The target is a single-stranded DNA-binding protein from Oscillospiraceae. The site lies mostly on its beta strands and adjoining loops, where hydrophobic side chains mix with charged ones.

Target sequence: MLNVSVLMGRMVSDPELKHTPKGVAVSTFSIAVDRDYKKEGQSRETDFLDVVCWRHNAEYACKYFRKGQLIAVKGSIQTRTYTDTNGDKRKAVEIVAGDVYAASFPKKDTEKANAEQ

The binder is a nanobody (VHH) with this starting sequence: QVQLVESGGGSAQPGGSLRLSCAVSGSSFFIMEMGWFRQAPGKQRELVARIRNIGNEINYADSVKGRFTISRDNGWNTVYLQSNSLKPEDSAVYYCNVVTISEETGRFGDYWGQGTQVTVSS

Structure prediction before any mutation:
């Protein structure tokens, strides 16, 4: 069924490249997405979203993305339940990336990443 | 197919220590989280400690902070729970829990060990 998310946000940390036992590349990281609206006298609210990248997207992200870089993600929203430290059932939400893009332009890194994508 | 094998349970004196281990095997998955839960008779299963792959974030239940330490090997094949300064209230069946994402389907999996008994004499 239709499940599409398009997001733009900043990398919370440098991504790490990892592999499944069969050697499939994977990377997980968080992005910070500021809300468009800020009331006068209040801090801008930020959503932190967890992203899973596979294969080419994982390799690309780990080669070219760094903490603080603005990126874009097109993917699907997946949920799971977990139990928190207080014993309460909570919902975790992850974005499974289909495509990832550099959205900010530090001259060398962005030009190299775009050329290789 | 993810498989979990727990070990290291048993009996301890108050103030003693035990080290629990959980070996994770299988293929075609990536580990999102590993953790330890426990369940005493007549009580709900409660989270003891977890470690997330993202940022290596670690969380502990308040009841075990400073006494228990969760760790893992570099390859995410084994998660440990070093349980120090044990109290009779720590007596429970301890379960390993692993959350995965499948490389084949992209779906999350939630897997549990068979449980290992920890008994701290009163």
């Amino acid at each position: 069924m239709l499940n599409v998310s398009v997001l733009m946000g900043r990398m919370v940390s440098d991504p790490e490249l990892k592999h499944t036992p069969k050697g499939v590349a994977v990377s997980t990281f968080s992005i910070a997405v500021d809300r468009d609206y800020k009331k006068e006298g209040q801090s801008r609210e930020t959503d932190f979203l967890d992203v899973v990248c596979w294969r080419h997207n994982a390799e690309y992200a780990c080669k070219y993305f760094r903490k603080g870089q603005l990126i874009a993600v097109k993917g699907s929203i997946q949920t799971r339940t977990y139990t928190d430290t207080n014993g309460d059932k909570r919902k975790a939400v992850e974005i499974v990336a289909g495509d990832v893009y550099a959205a900010s332009f530090p001259k060398k890194d962005t030009e190299k990443a775009n050329a290789e994508q | 197919q993810v498989q979990l094998v727990e070990s290291g349970g048993g009996s301890a004196q108050p103030g003693g220590s035990l080290r629990l281990s959980c070996a994770v095997s299988g293929s075609s998955f990536f580990i999102m989280e590993m953790g330890w839960f426990r369940q005493a008779p007549g009580k709900q299963r409660e989270l003891v400690a977890r470690i997330r792959n993202i940022g290596n974030e670690i969380n502990y239940a308040d009841s075990v902070k400073g006494r228990f330490t969760i760790s893992r090997d570099n390859g995410w094949n084994t998660v440990y729970l070093q349980s120090n300064s044990l109290k009779p209230e720590d007596s429970a069946v301890y379960y390993c829990n692993v959350v995965t994402i499948s490389e084949e389907t992209g779906r999350f999996g939630d897997y549990w060990g068979q449980g290992t008994q920890v008994t701290v004499s009163s």

Numbering runs sequentially along each chain, without an antibody scheme. All structures and binding outcomes here are computer predictions, not measurements. Each round alters the parent sequence, meaning the best design so far, and is compared with it.

## Round 1: E33R

The binder's Glu33, in CDR1, forms a salt bridge with target Arg80. What does E33R do?

Prediction: The calculation disfavors it, and Glu33 stays. The variant cannot be placed reliably on the target, but trading an attraction for two neighboring positive charges is a likely cause.

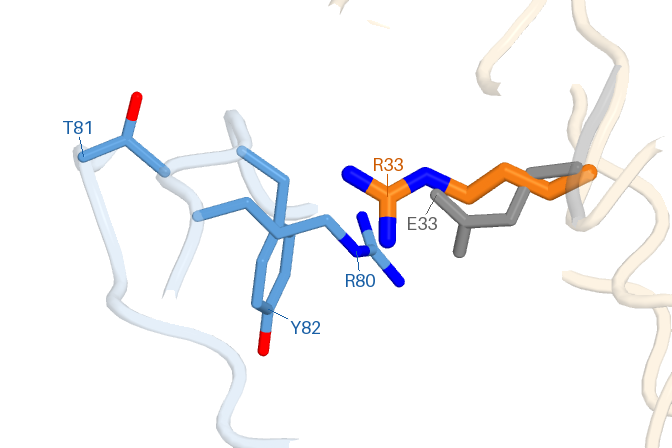
E33R laid onto the parent's pose near target Arg80 and Tyr82, with the old side chain gray, the new one orange and target residues blue. The close-ups each come from a single predicted structure, whose polar contacts are dashed; the text counts only contacts that most of the models share.

## Round 2: F30L and I54L

Phe30 in CDR1 rests against target Lys18, Val26, Thr28 and Trp54, while Ile54 in CDR2 meets target Thr28 and Asp50. What if both become leucine?

Prediction: The variant is expected to be a weaker binder and is dropped. No dependable pose emerges. Losing the flat ring or changing the branching at 54 could loosen the fit, but the effects cannot be separated.

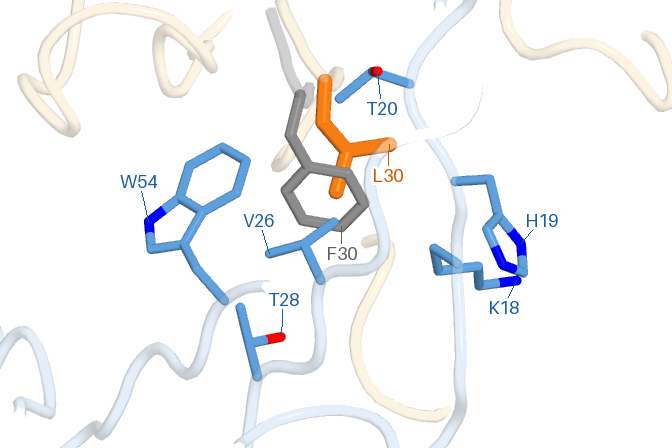
F30L among target Lys18, Val26, Thr28 and Trp54.

## Round 3: E103V

Glu103 in CDR3 hydrogen-bonds to target Thr20, lies against Thr20, Val24 and Trp54, and has a backbone hydrogen bond with Arg55. How does valine fare here?

Prediction: E103V is computed to be unfavorable and is not kept. Its contacts are uncertain, though a branched, nonpolar side chain probably suits the polar Thr20 hydroxyl less well than a carboxylate does.

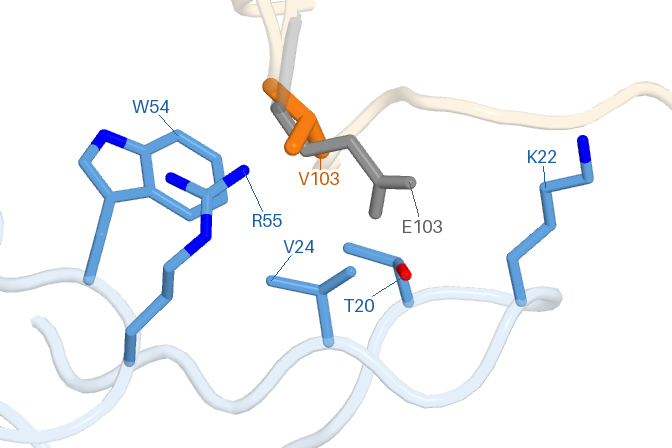
E103V with target Thr20, Val24, Trp54 and Arg55.

## Round 4: F30W and R107H

Binder Phe30 sits on target Lys18, Val26, Thr28 and Trp54, whereas Arg107 in CDR3 only grazes target Gln78. What follows from F30W with R107H?

Prediction: The pair is predicted to be harmful, so the parent sequence stands. The complex is too uncertain to read. Tryptophan may be too bulky here, although R107H could also contribute.

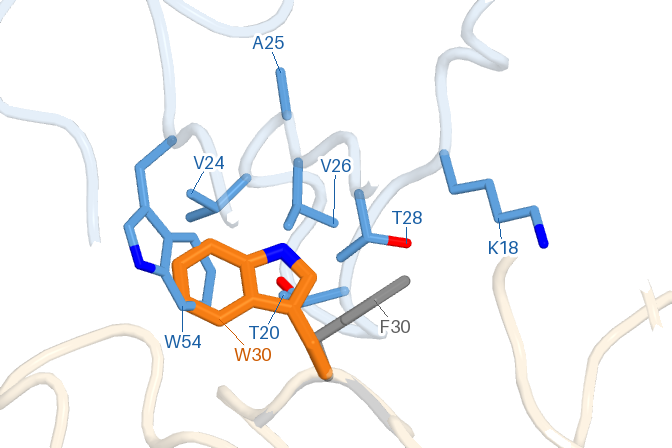
F30W superimposed on the parent's pose, near target Lys18, Val26, Thr28 and Trp54.

## Round 5: E103D

Binder Glu103 contacts target Thr20, Val24, Trp54 and Arg55. What happens when E103D keeps its charge but shortens it by a carbon?

Prediction: The calculation favors E103D, and it enters the parent sequence. Aspartate retains the same contacts. Elsewhere, binder Phe29 now meets target Pro21 and binder Glu104 forms a salt bridge with target Lys22, while binder Phe30 loses touch with target Trp54. The shorter acid may let the binder settle closer to the target's loop while preserving a hydrogen bond that valine's side chain cannot make.

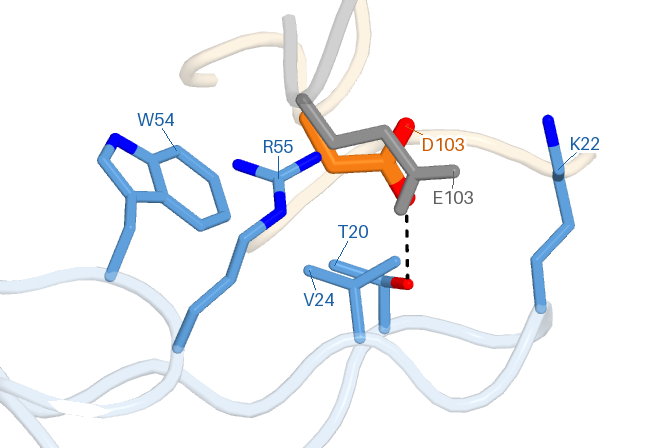
E103D beside target Thr20, Lys22, Val24, Trp54 and Arg55.

## Round 6: G106P

Gly106 in CDR3 makes a backbone hydrogen bond with target Gln78. What is the effect of proline?

Prediction: G106P is disfavored by the calculation and set aside. No trustworthy pose is available. Proline restricts the backbone and lacks an amide hydrogen, either of which could disrupt that bond.

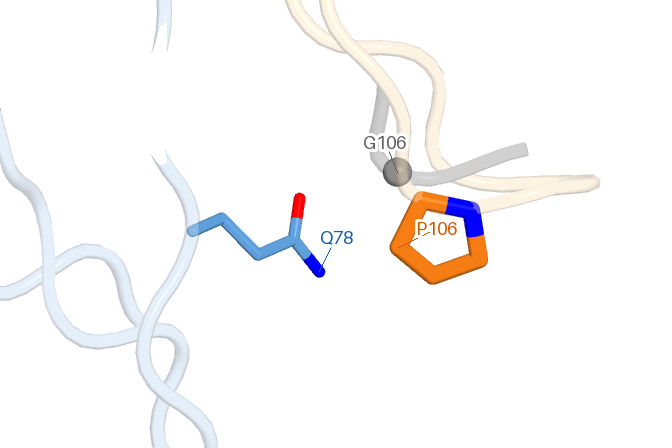
G106P next to target Gln78.

## Round 7: F30Y and D103E

Binder Phe30 now touches target Lys18, Val26 and Thr28, and binder Asp103 engages target Thr20, Val24, Trp54 and Arg55. How do F30Y and D103E fare together?

Prediction: This variant is expected to be a much weaker binder and is discarded. Its placement is unresolved. Undoing round 5 probably explains part of the loss, and tyrosine's hydroxyl may add to it, but F30Y is not tested alone.

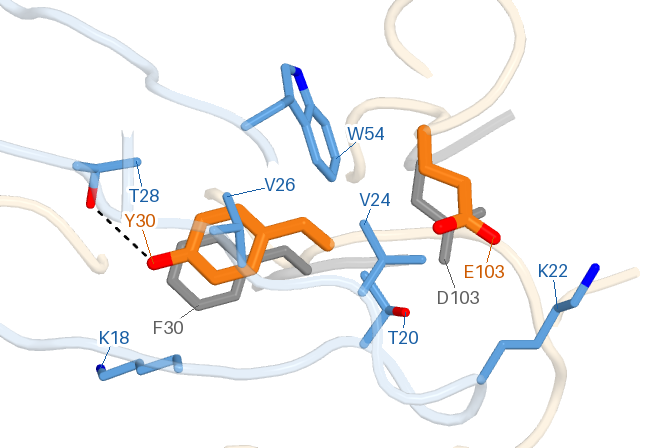
D103E and F30Y amid target Lys18, Thr20, Val26, Thr28 and Trp54.

## Round 8: G106E

Binder Gly106 holds target Gln78 through a backbone hydrogen bond. What if G106E gives it an acidic side chain?

Prediction: The substitution is computed to be highly favorable and joins the parent sequence. Glu106 keeps the backbone bond, leans on target Trp54 and forms a salt bridge with target Arg55. Unlike proline, glutamate appears to add interactions without sacrificing the existing one.

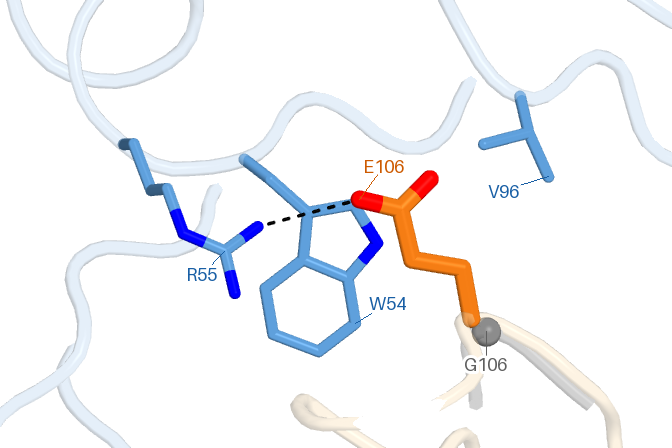
G106E with target Trp54, Arg55 and Val96.

## Round 9: S102T

Ser102 in CDR3 has only marginal contact with target Trp54. Does the extra methyl group of S102T matter?

Prediction: It is predicted to be very harmful, and serine stays. Thr102 still hardly reaches Trp54, but neighboring binder Ile101 loses contact with target Val52. Branching next to the backbone may distort this stretch of CDR3.

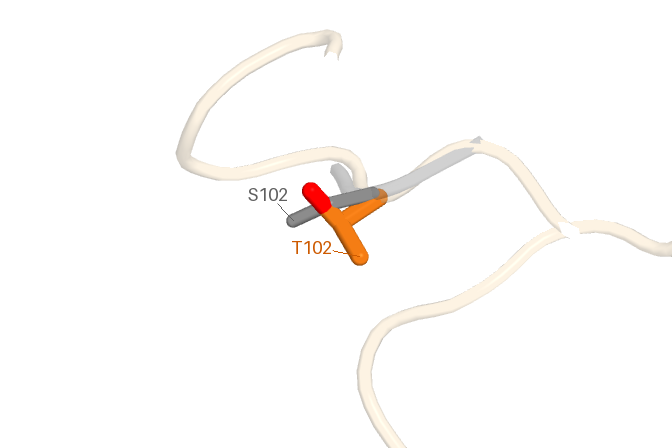
S102T, with no target residue near enough to be drawn.

## Round 10: V99Y

Val99 in CDR3 lies against target Arg80. What does a larger, aromatic tyrosine do there?

Prediction: V99Y is predicted to be harmless but no real help, so valine remains. Tyr99 also lies against Arg80. Binder Ser27 loses contact with target Lys22, binder Phe108 loses Arg80, and binder Arg50 comes near Arg80's like charge. The interface seems to absorb the ring by rearranging.

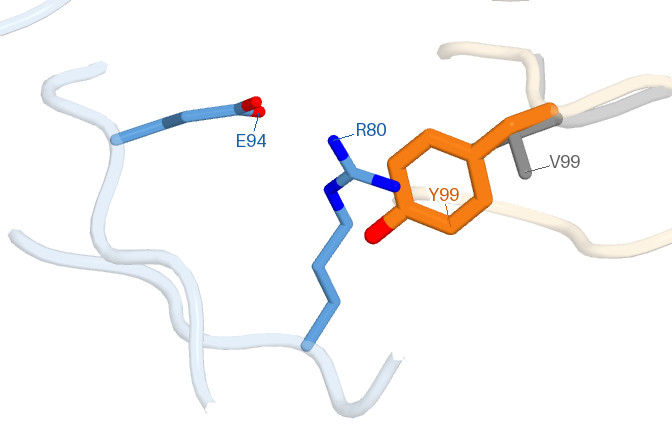
V99Y near target Arg80 and Glu94.

## Round 11: F29Y and I58T

Phe29 in CDR1 touches target Pro21, while Ile58 in CDR2 has no lasting target contact. What comes of F29Y with I58T?

Prediction: The pair is predicted to be helpful, and both substitutions pass into the parent sequence. Tyr29 still rests on Pro21, and Thr58 finds no steady partner on the target. The contacts do not explain the gain, and neither substitution can be credited alone.

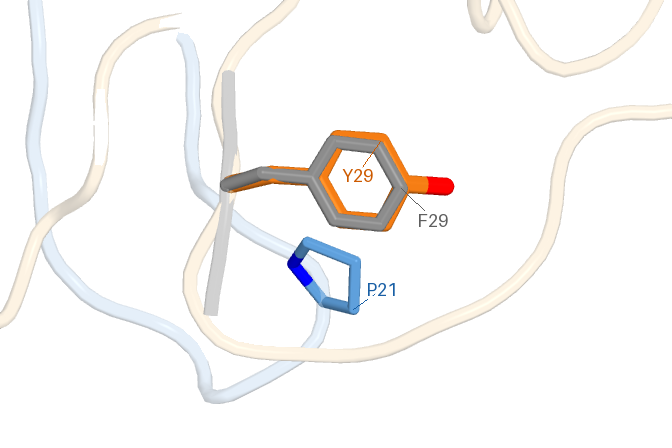
F29Y beside target Pro21.

## Round 12: N59Y and I101L

Asn59 in CDR2 brushes target Thr85, and Ile101 in CDR3 sits on target Val52 and Trp54. How does the design respond to N59Y with I101L?

Prediction: The calculation strongly disfavors the pair, and neither is kept. Both new residues have the same partners as before, so the contacts offer no explanation. Leucine's shape may fit the hydrophobic patch less well, or Tyr59 may be responsible.

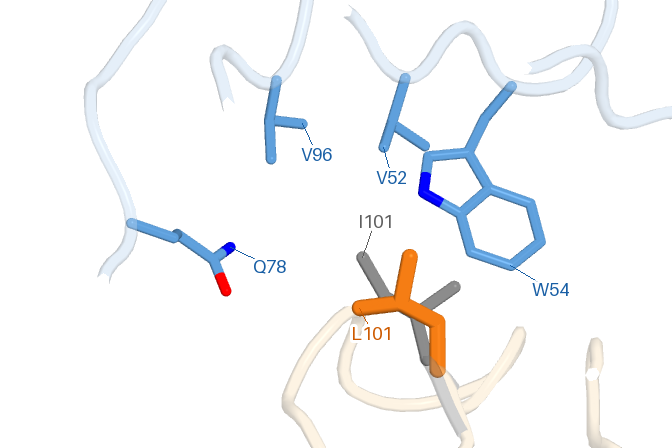
I101L among target Val52, Trp54, Gln78 and Val96.

## Round 13: N53S

Asn53 in CDR2 hydrogen-bonds to target Lys18. What changes with the shorter serine?

Prediction: N53S is computed to be roughly neutral and is not adopted. Ser53 loses the bond and only skims target Thr28. The bond probably contributes little, perhaps because water can satisfy the lysine equally well.

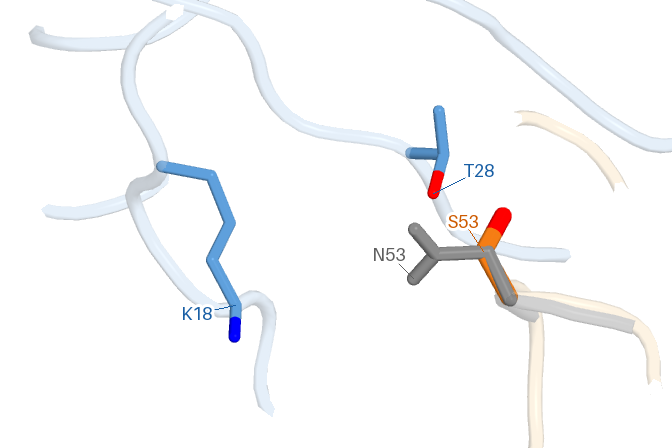
N53S near target Lys18 and Thr28.

## Round 14: S28D

Ser28 in CDR1 hydrogen-bonds to target Lys22. What if S28D puts a negative charge there?

Prediction: A weaker binder is expected, so Ser28 stays. Asp28 lies against Lys22 and forms a salt bridge with it, which leaves the loss unexplained by contacts. Since binder Glu104 already pairs with that lysine, another acid may not repay the cost of shedding water.

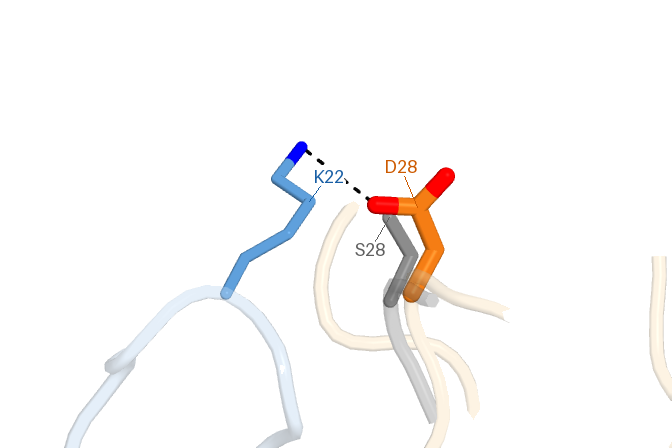
S28D next to target Lys22.

## Round 15: R50K and R52M

In CDR2, Arg50 rests on target Tyr82, and Arg52 forms a salt bridge with target Asp50 while sitting near the like charge of target Arg80. What do R50K and R52M do together?

Prediction: They are computed to be unfavorable, and both arginines remain. Lys50 scarcely reaches Tyr82, and Met52 has no stable target contact. The lost interactions probably outweigh any relief from repulsion, though each substitution's share is unknown.

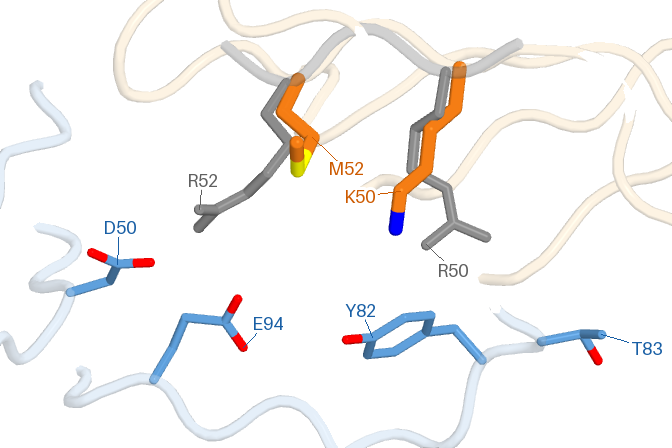
R50K and R52M with target Asp50, Tyr82, Thr83 and Glu94.

## Round 16: V99Y

Binder Val99 still touches target Arg80. How does V99Y fare now that the parent sequence carries Tyr29 and Thr58?

Prediction: The calculation again shows no clear preference, and valine is retained. Tyr99 keeps the Arg80 contact, suggesting that the position has room for a ring but gains little from it.

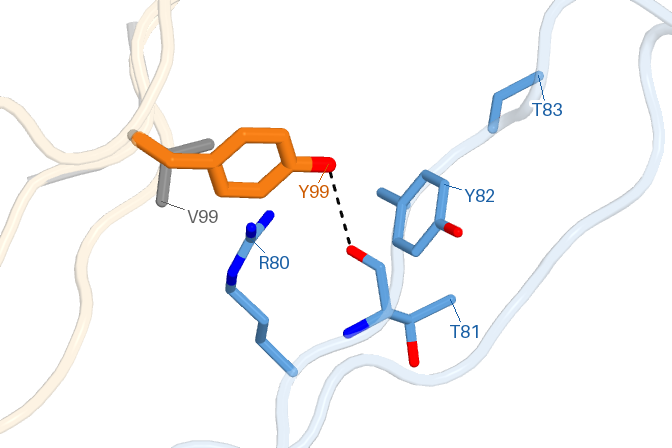
V99Y alongside target Arg80, Thr81, Tyr82 and Thr83.

## Round 17: R50Y

Binder Arg50 lies against target Tyr82. What happens when it alone becomes tyrosine?

Prediction: R50Y is predicted to be harmful and is left out. Tyr50 makes no persistent target contact. Arginine's reach and flat, charged tip may suit the Tyr82 ring better than either tyrosine or lysine does.

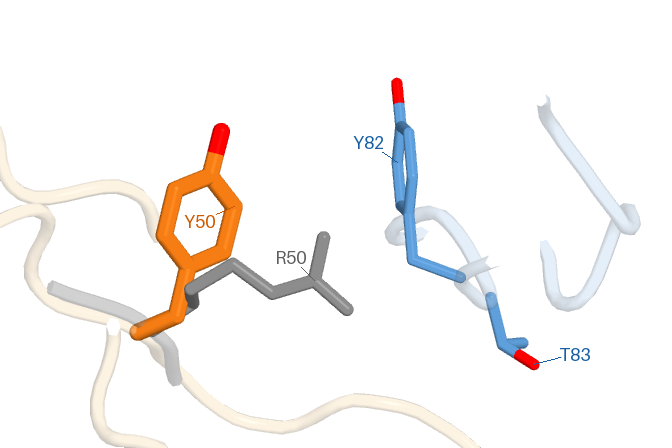
R50Y near target Tyr82 and Thr83.

## The resulting design

The best design carries F29Y, I58T, E103D and G106E. It is expected to be a much stronger binder than the starting nanobody, although its interface is modelled with only moderate confidence.

Final sequence: QVQLVESGGGSAQPGGSLRLSCAVSGSSYFIMEMGWFRQAPGKQRELVARIRNIGNETNYADSVKGRFTISRDNGWNTVYLQSNSLKPEDSAVYYCNVVTISDETERFGDYWGQGTQVTVSS

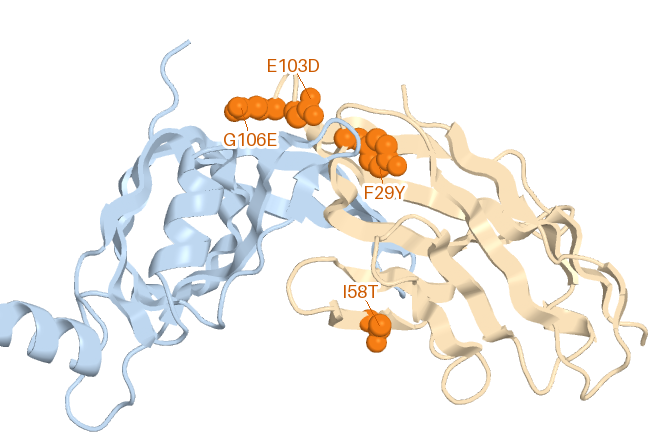
The whole final complex, with the target pale blue, the binder pale orange and the side chains that differ from the start as orange spheres.

## What does this target want from a binder?

The predictions favor well-placed acids facing the target's basic residues. In the final model, binder Glu33 pairs with target Arg80, binder Asp103 and Glu104 with target Lys22, and binder Glu106 with target Arg55. Position 103 does better with aspartate than with glutamate or valine, and glutamate at 106 brings the largest predicted gain while keeping the backbone bond to target Gln78.

Hydrophobic side chains cover the strands, with binder Phe30 on target Lys18, Val26 and Thr28, and binder Ile101 on target Val52 and Trp54. The predictions favor keeping both, along with binder Ile54, though each is changed only alongside another substitution. Binder Met32 and Phe108 also sit on the strands but are untested. In CDR2, arginine is favored at 50, against target Tyr82, and probably at 52, against target Asp50. Binder Tyr29 and Thr58 are favored as a pair, while positions 53 and 99 tolerate the alternatives tried.

The predictions argue against arginine at binder position 33, proline at 106, threonine at 102 and aspartate at 28. Those last two suggest that a residue with little target contact can still matter greatly, and that a new salt bridge does not guarantee better predicted binding.